Side-chain swaps in a nanobody against a thermonuclease family protein

The target is a thermonuclease family protein from Neisseriaceae, possibly a single domain of it. The binder is a 120-residue nanobody.

Target sequence: MWRYVLAIFWLCAYFSAPATAAPSGSLKDTRLNCRVVGISDGDTITCLAAATPHRIRLAGIDAPESKQAYGRRAKQALSQYIYRRNVYIRISDTDRYGRLVGTVYLDGSDINRQMIAAGWAWAYRRYAGADYINAEATARRQKRGLWQDANPVYPQDFRHQRPE

Starting binder: EVQLVESGGGLVQPGGSLRLSCTTSTSFGKVIHQGWYRQAPGKQRELVASITLRGRPYYADSMKGRFTISRDNARNTVFLEMNNLTTEDTAVYYCNARVLLRGTTLEDYWGQGTQVTVSS

Computed backbone of the complex, before any changes:
Amino acid sequence: MWRYVLAIFWLCAYFSAPATAAPSGSLKDTRLNCRVVGISDGDTITCLAAATPHRIRLAGIDAPESKQAYGRRAKQALSQYIYRRNVYIRISDTDRYGRLVGTVYLDGSDINRQMIAAGWAWAYRRYAGADYINAEATARRQKRGLWQDANPVYPQDFRHQRPE
Amino acid sequence: EVQLVESGGGLVQPGGSLRLSCTTSTSFGKVIHQGWYRQAPGKQRELVASITLRGRPYYADSMKGRFTISRDNARNTVFLEMNNLTTEDTAVYYCNARVLLRGTTLEDYWGQGTQVTVSS
Repeated sequence: MWRYVLAIFWLCAYFSAPATAAPSGSLKDTRLNCRVVGISDGDTITCLAAATPHRIRLAGIDAPESKQAYGRRAKQALSQYIYRRNVYIRISDTDRYGRLVGTVYLDGSDINRQMIAAGWAWAYRRYAGADYINAEATARRQKRGLWQDANPVYPQDFRHQRPE
Repeated sequence: EVQLVESGGGLVQPGGSLRLSCTTSTSFGKVIHQGWYRQAPGKQRELVASITLRGRPYYADSMKGRFTISRDNARNTVFLEMNNLTTEDTAVYYCNARVLLRGTTLEDYWGQGTQVTVSS
């Protein structure tokens, strides 16, 4: 009988509140303090903050896959640097599911850069700045870690060979 | 202390378009990830689209290029433009935001949902 469209007006009264000028937009200010409780591979960790574990991908680097040559060594190196340590994460991005991508700092040291400098990861050029690219170049010249191999395979190329 | 304000749903004919919006307000947090999910009757909630902290969009495979996610970082507002709608797009659409509360807590927040109905 009565065909109805009730417009539900939505009241967002709300604030009219004065804009908070808090500058939460800077990437330098997006930080998470946590304790490293797991190492999945050379560029992925689990870090416990306020009783909640968070998966962190190390930004700007690409470590060998777990089944790839040097994968276990890269994982082991990262574990030796940070396992069970209190770190802070500068969050620089998220993935499609909202998982964290960031830079791990221990006692002021950039651990992502250390993985590159020690020869356990590539600078991921799409996202890495000049500092990481230069650290890789130095590790190559000094034949550190995986650079002792005459023909190291990029993790991206390894993934395309479908070694699963 | 975190509020999500959704708008833009409604009734539309097949082939039509809608634009959803969602604003996240927080006094002490930083929004680091935003997305749109939907739930049709009898179905599980599914990801429609998300946008990362750096602004990269991702879409579920089933959206076939008909939807566009975008955002206004200054206002923590995320938009979903939906084009060429079909009856299969009828669902409640939910805004999601992940918010970092001063380095101690990372939480997911959800809107109340907005109904999108596509019918001839």

The site spans the target's strands at Thr30 to Asn33, Thr52 to His54 and Ile91 to Leu100, including the loop at Arg96 and Tyr97. Numbering runs sequentially along each chain, without an antibody scheme. Every structure and binding outcome here comes from computation, not experiment. Each variant is compared with the parent, the best design so far, and all swaps are in the binder.

1. Problem: True or false: G29S, in CDR1, strengthens predicted binding. Solution: False; it is essentially unchanged. The pose shifts, but neither glycine nor serine makes steady contact with the target, so the added hydroxyl has no apparent partner. The parent stays.

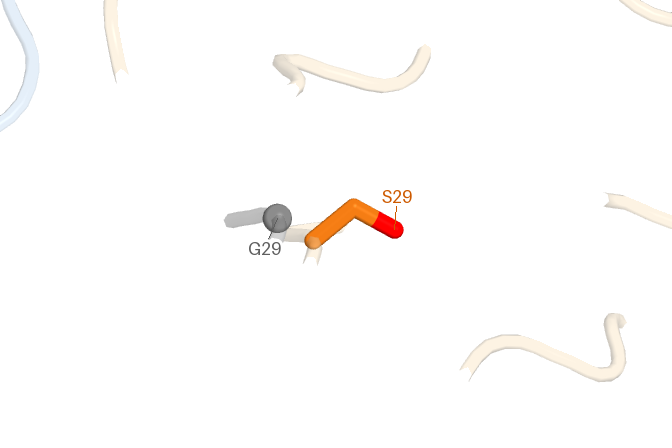
G29S, with no target residue near enough to draw; close-ups show the old side chain gray, the new one orange and target residues blue. These views use one predicted model apiece and draw its polar contacts as dashes; only those that persist from model to model count as bonds in the text.

2. Problem: Does T52S, in CDR2, make this a better binder in the model? Solution: Yes, it does. Serine keeps threonine's hydrogen bond to target Asp93 and gives up packing on target Thr94, while binder Tyr58 gains contact with target Asp95. Dropping the methyl group may let the loop settle while preserving the useful hydroxyl. This variant becomes the parent.

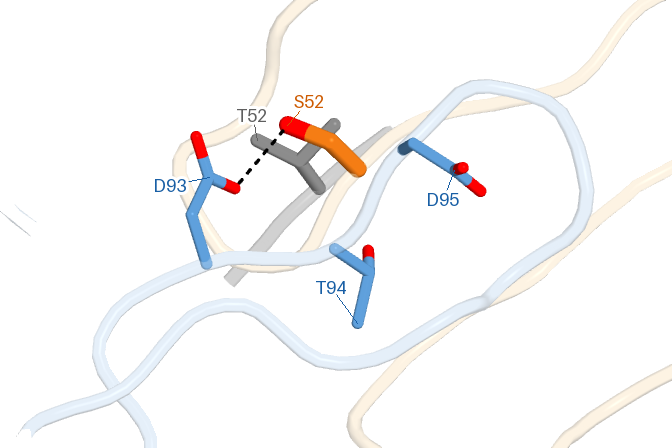
T52S with target Asp93, Thr94 and Asp95.

3. Problem: Would the CDR2 variant R54G be expected to bind better or worse than the parent? Solution: Far worse. Arginine packs on target Asp93 and hydrogen-bonds to the backbone of target Ser92; glycine keeps only the backbone bond to Asp93. The pose shifts, and CDR3 loses contacts with target Gly98 and Asn33. Lost packing and a floppier loop may both contribute. The swap is dropped.

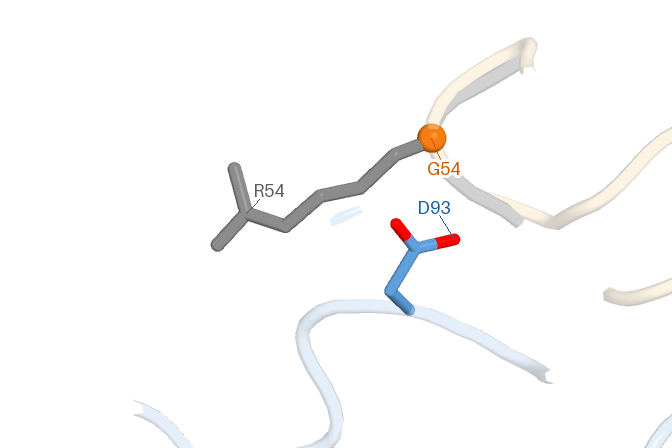
R54G with target Asp93, the old binder laid onto the new pose.

4. Problem: Suppose H33T were present in CDR1. Would the modelled binder be poorer? Solution: Yes, far poorer. Histidine hydrogen-bonds to target Thr94 and the backbone of Asp95, Arg96 and Gly98, and packs along that turn, including Tyr97. Threonine only grazes Thr94, apparently too short to fill the space. Binder Leu47 and Ser50 also lose their contacts with target Tyr97 and Arg96. His33 stays.

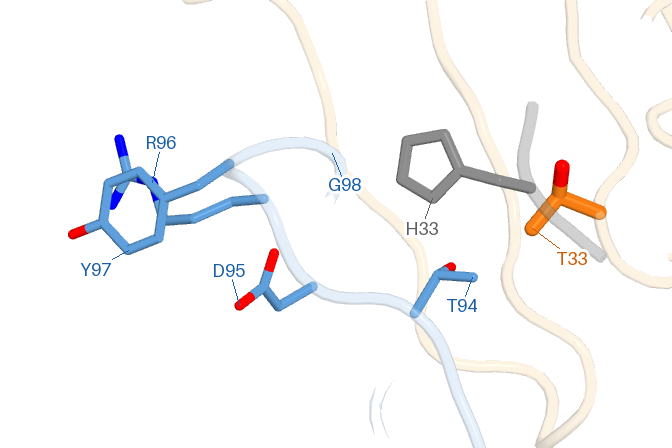
H33T with target Thr94 through Gly98.

5. Problem: Could you tell me whether L100F, in CDR3, tends to improve or spoil predicted binding? Solution: It tends to spoil it. Leucine rests on target Thr30 and Arg31, whereas phenylalanine rests on Thr30 and Leu32. Binder Gly103 loses its backbone bond to target Asn33, and binder Leu53 leaves target Ile91, suggesting that the rigid ring displaces its neighbours. Leucine is retained.

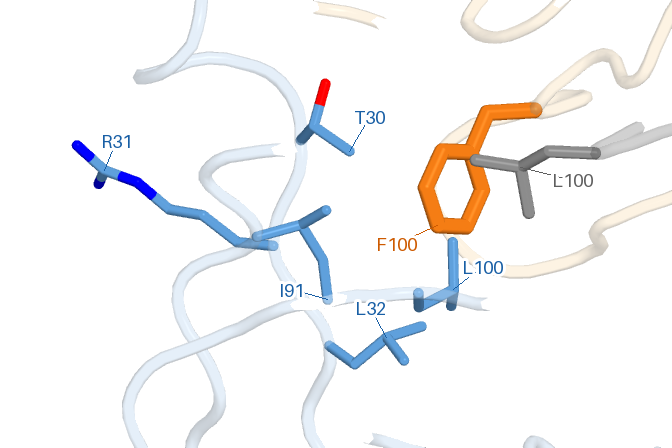
L100F with target Thr30, Arg31, Leu32, Ile91 and Leu100.

6. Problem: Should I expect G103R, in CDR3, to leave binding intact or change it? Solution: Change it for the better, by prediction. The backbone bond to target Asn33 survives, and arginine adds a salt bridge to target Asp29 and packing on target Arg31. These gains seem to outweigh the like charge of Arg31 and the loss of binder Arg56's salt bridge to target Asp93. This variant is the new parent.

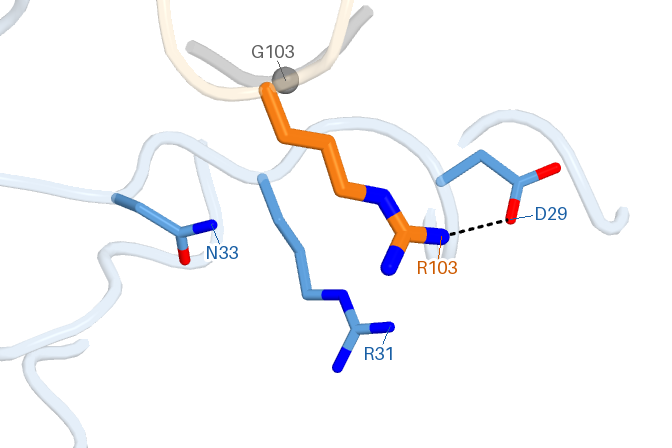
G103R with target Asp29, Arg31 and Asn33.

7. Problem: True or false: R103Q, at the same position, strengthens computed binding. Solution: False; it stays about the same. Glutamine sheds both the salt bridge to target Asp29 and the repulsion from target Arg31, but still packs on Arg31 and keeps the backbone bond to target Asn33. The advantage over glycine therefore probably lies in packing more than in charge. Arg103 stays.

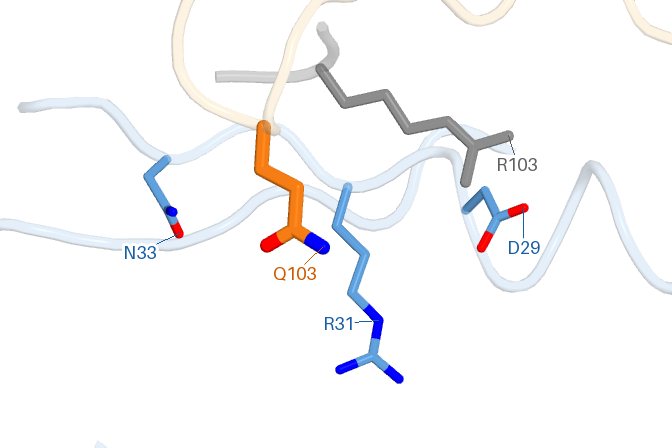
R103Q with target Asp29, Arg31 and Asn33.

8. Problem: Do Y59W in CDR2 and T104R in CDR3 together make a better predicted binder? Solution: No, a worse one. Tryptophan, like tyrosine, only brushes target Arg96. Threonine lies loosely against target Leu32, Asn33, Ala49 and Ala50, while arginine packs on Asn33 alone. The contacts offer no clear explanation, and this variant cannot separate the swaps. Neither is kept.

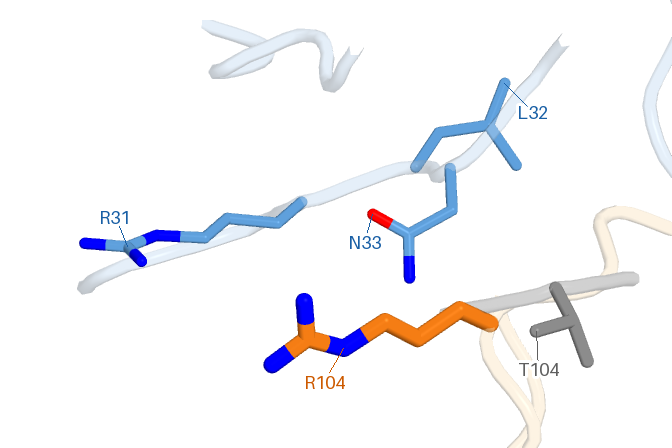
T104R with target Arg31, Leu32 and Asn33.

9. Problem: Would a variant with R54I in CDR2 and R102G in CDR3 bind better or worse than the parent in the model? Solution: Better. Isoleucine loses arginine's bond to target Ser92 but keeps the packing and backbone bond at target Asp93. Arg102 has no steady contact, and its replacement just grazes target Arg31. Binder Lys30 gains hydrogen bonds to target Ser26 and Thr30, and binder Leu106 gains one to target His54. Neither swap can take the credit alone, and both pass into the new parent.

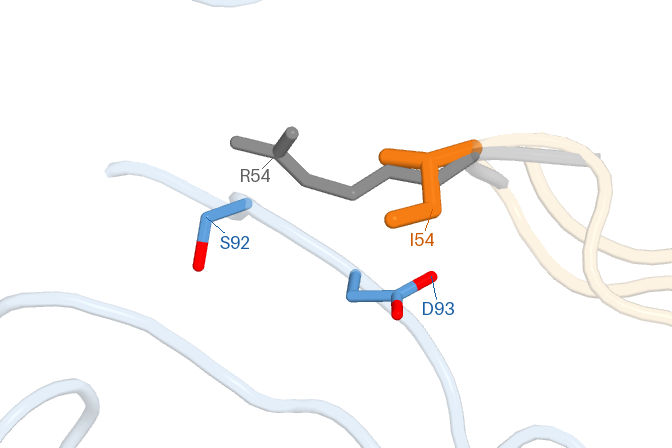
R54I with target Ser92 and Asp93, the old binder laid onto the new pose.

10. Problem: Suppose CDR3 carried E107L. Would predicted binding be poorer? Solution: No, about as good as before. Glutamate hydrogen-bonds to and packs on target Thr52, which the nonpolar leucine scarcely reaches. Binder Lys30 also loses its bond to target Ser26. These contacts seem dispensable, perhaps because water competes well for them. The parent stays.

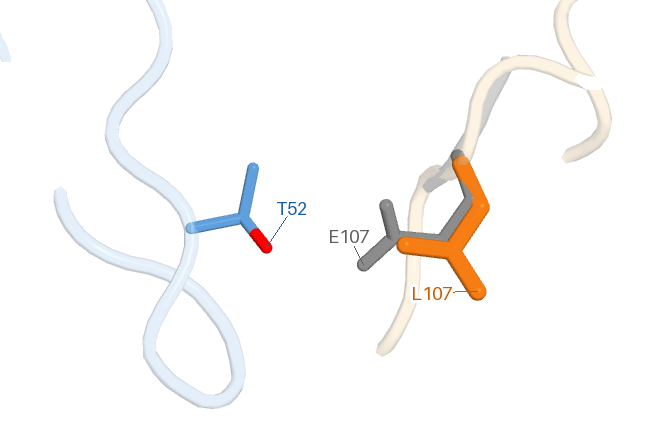
E107L with target Thr52.

11. Problem: Could you tell me whether I54F, in CDR2, tends to improve or spoil modelled binding? Solution: It tends to spoil it. Phenylalanine preserves the contacts with target Asp93 and also reaches target Pro23. However, binder Lys30 loses its bond to target Ser26, and binder Leu100 comes off target Thr30. Accommodating the ring may cost more than its extra contact returns. Ile54 stays.

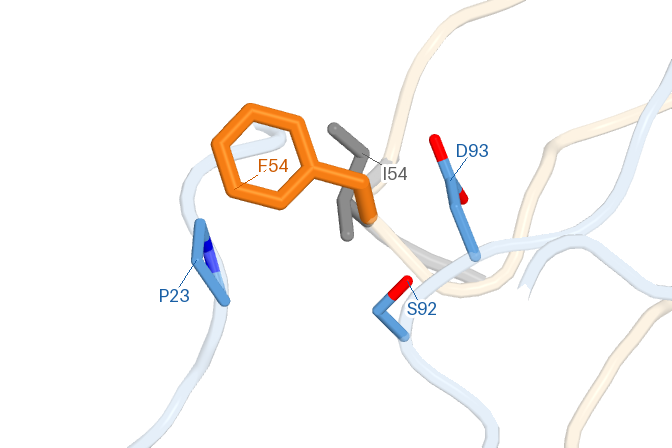
I54F with target Pro23, Ser92 and Asp93.

12. Problem: Should I expect Y58T, in CDR2, to leave binding intact or change it? Solution: The prediction is a change for the worse. Tyrosine covers target Asp95 and Arg96, while the smaller threonine reaches only Arg96. Binder Ile32 and Arg56 gain contacts with target Thr94, but hydrogen bonds to target Asp93, His54 and Thr52 are lost. The broad ring probably helps seat the binder, and it is retained.

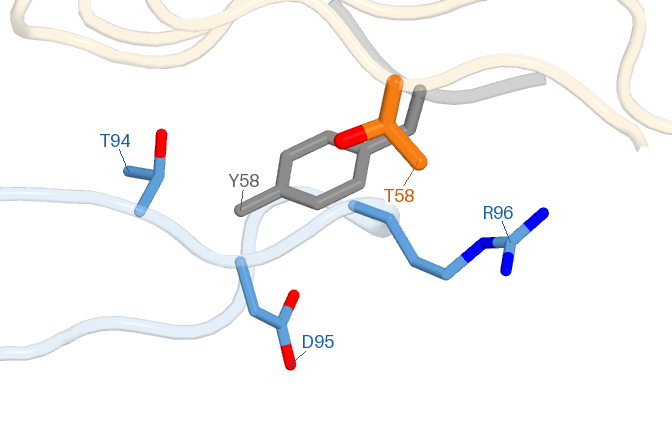
Y58T with target Thr94, Asp95 and Arg96.

13. Problem: True or false: H33R, in CDR1, strengthens predicted binding. Solution: False; it gets much weaker. Arginine keeps the contacts with target Thr94 but none of histidine's hold on target Asp95 through Gly98. Binder Leu47 leaves target Tyr97, and binder Lys30 trades its bonds to target Ser26 and Thr30 for one to Asp29. With both shorter and longer replacements faring badly, histidine's compact, polar ring seems to be what fits. His33 stays.

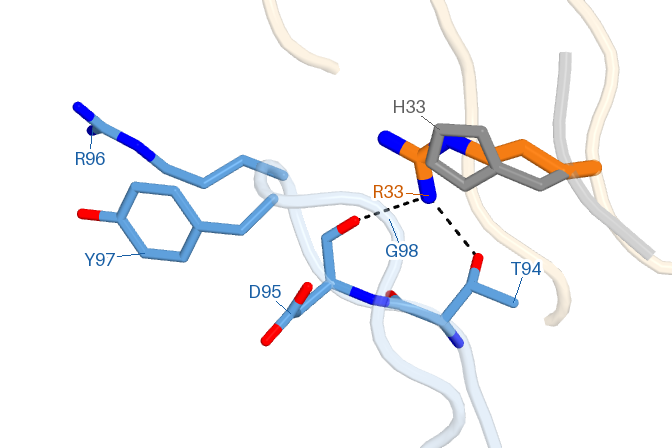
H33R with target Thr94 through Gly98.

14. Problem: Does T105H, in CDR3, make a better binder by computation? Solution: No, it is about the same. Threonine lightly touches target Leu32, whereas histidine packs on target Ala50. Binder Leu100 meanwhile loses its packing on target Thr30, so gain and loss may cancel. The swap is not kept.

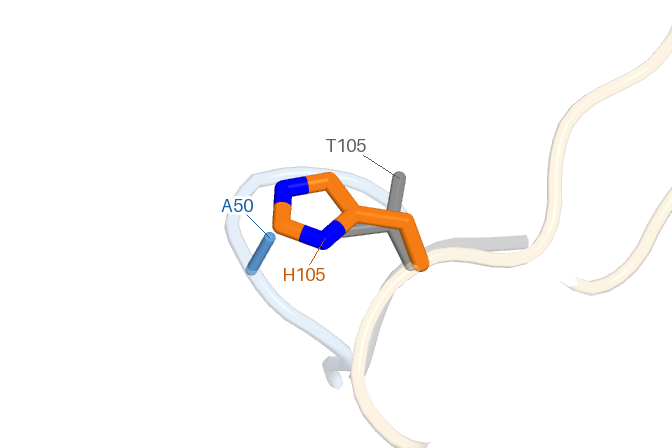
T105H with target Ala50.

15. Problem: Would Y59W alone, in CDR2, be expected to bind better or worse than the parent? Solution: Neither; about the same. Both residues hydrogen-bond to target Arg96 through their own backbone, which needs no particular ring. This points to T104R as the liability in variant 8, although the parent has changed since then. Tyr59 stays.

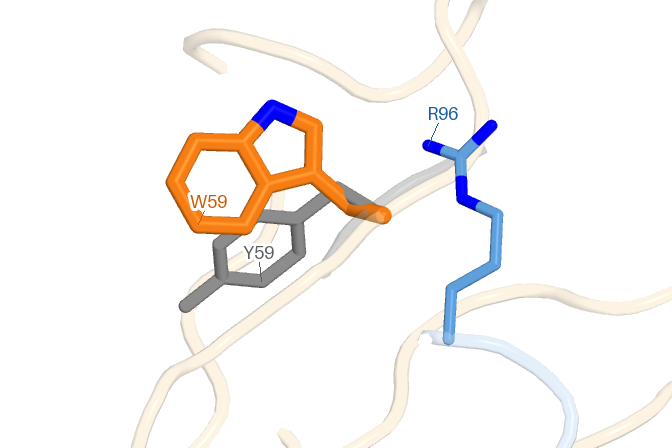
Y59W with target Arg96.

16. Problem: Suppose S52N were present in CDR2. Would the modelled binder be poorer? Solution: Yes, far poorer. Asparagine still hydrogen-bonds to target Asp93 and adds packing on target Thr94, but the pose shifts. Binder Leu53 loses its backbone bond to Asp93, and binder Lys30 its bonds to target Ser26 and Thr30. Threonine also presses on Thr94 and trails serine, so room here appears tight. Ser52 stays.

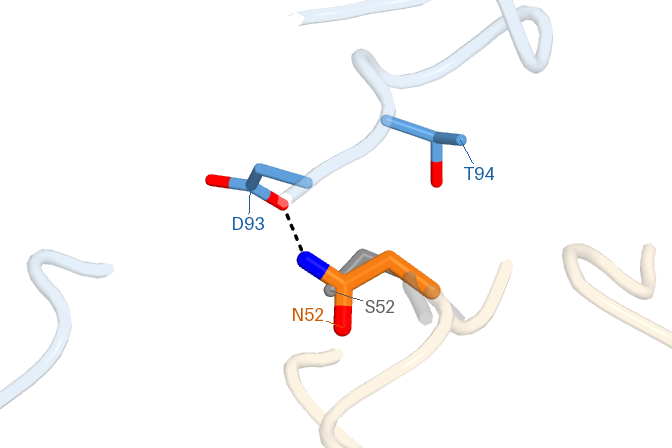
S52N with target Asp93 and Thr94, the old binder laid onto the new pose.

17. Problem: Could you tell me whether S50F and L53Y, both in CDR2, together improve or spoil predicted binding? Solution: They spoil it. Phenylalanine replaces serine's hydrogen bond to the backbone of target Arg96 with packing on Asp95 and Arg96. Tyrosine keeps leucine's contacts, including target Leu27 and Ile91, and adds packing and a hydrogen bond at target Thr30. Yet binder His33 loses part of its grip on Asp95 and Arg96, and binder Lys30 its bond to target Ser26. Crowding is plausible, but neither swap can be singled out, and both are dropped.

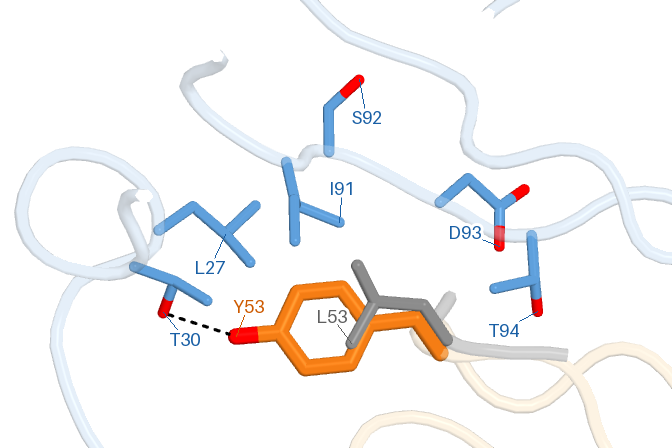
L53Y with target Leu27, Thr30 and Ile91 through Thr94.

The best design overall is variant 9, which carries T52S, R54I, R102G and G103R. It is predicted to bind far better than the starting nanobody, and its interface is modelled with confidence.

Final binder: EVQLVESGGGLVQPGGSLRLSCTTSTSFGKVIHQGWYRQAPGKQRELVASISLIGRPYYADSMKGRFTISRDNARNTVFLEMNNLTTEDTAVYYCNARVLLGRTTLEDYWGQGTQVTVSS

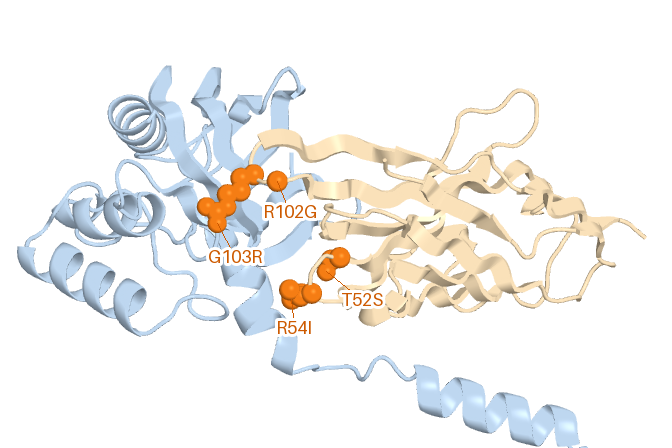
The final complex, target pale blue and binder pale orange, with side chains that differ from the start as orange spheres.

The predictions favor a binder that closely follows the target's stretch from Ile91 to Gly98. Binder His33 sits in its turn, supported by Ser50 and the broad ring of Tyr58. Binder position 52 does best with a small hydroxyl side chain for target Asp93, while binder Leu53 supplies packing and backbone bonds alongside. Position 54 appears to need a side chain that packs on Asp93 without an aromatic ring, as isoleucine or arginine does.

Along target Thr30 to Asn33, the models favor leucine at binder position 100 and a long side chain at 103, charged or not, that lies against target Arg31 while the backbone bonds to Asn33. Binder positions 29, 59, 105 and 107 tolerate the swaps tried. The changes to avoid are replacing His33, enlarging Ser52, shrinking Tyr58, and putting glycine at 54 or phenylalanine at 54 or 100. The S50F and L53Y pair is also disfavored, as, less certainly, is arginine at 104.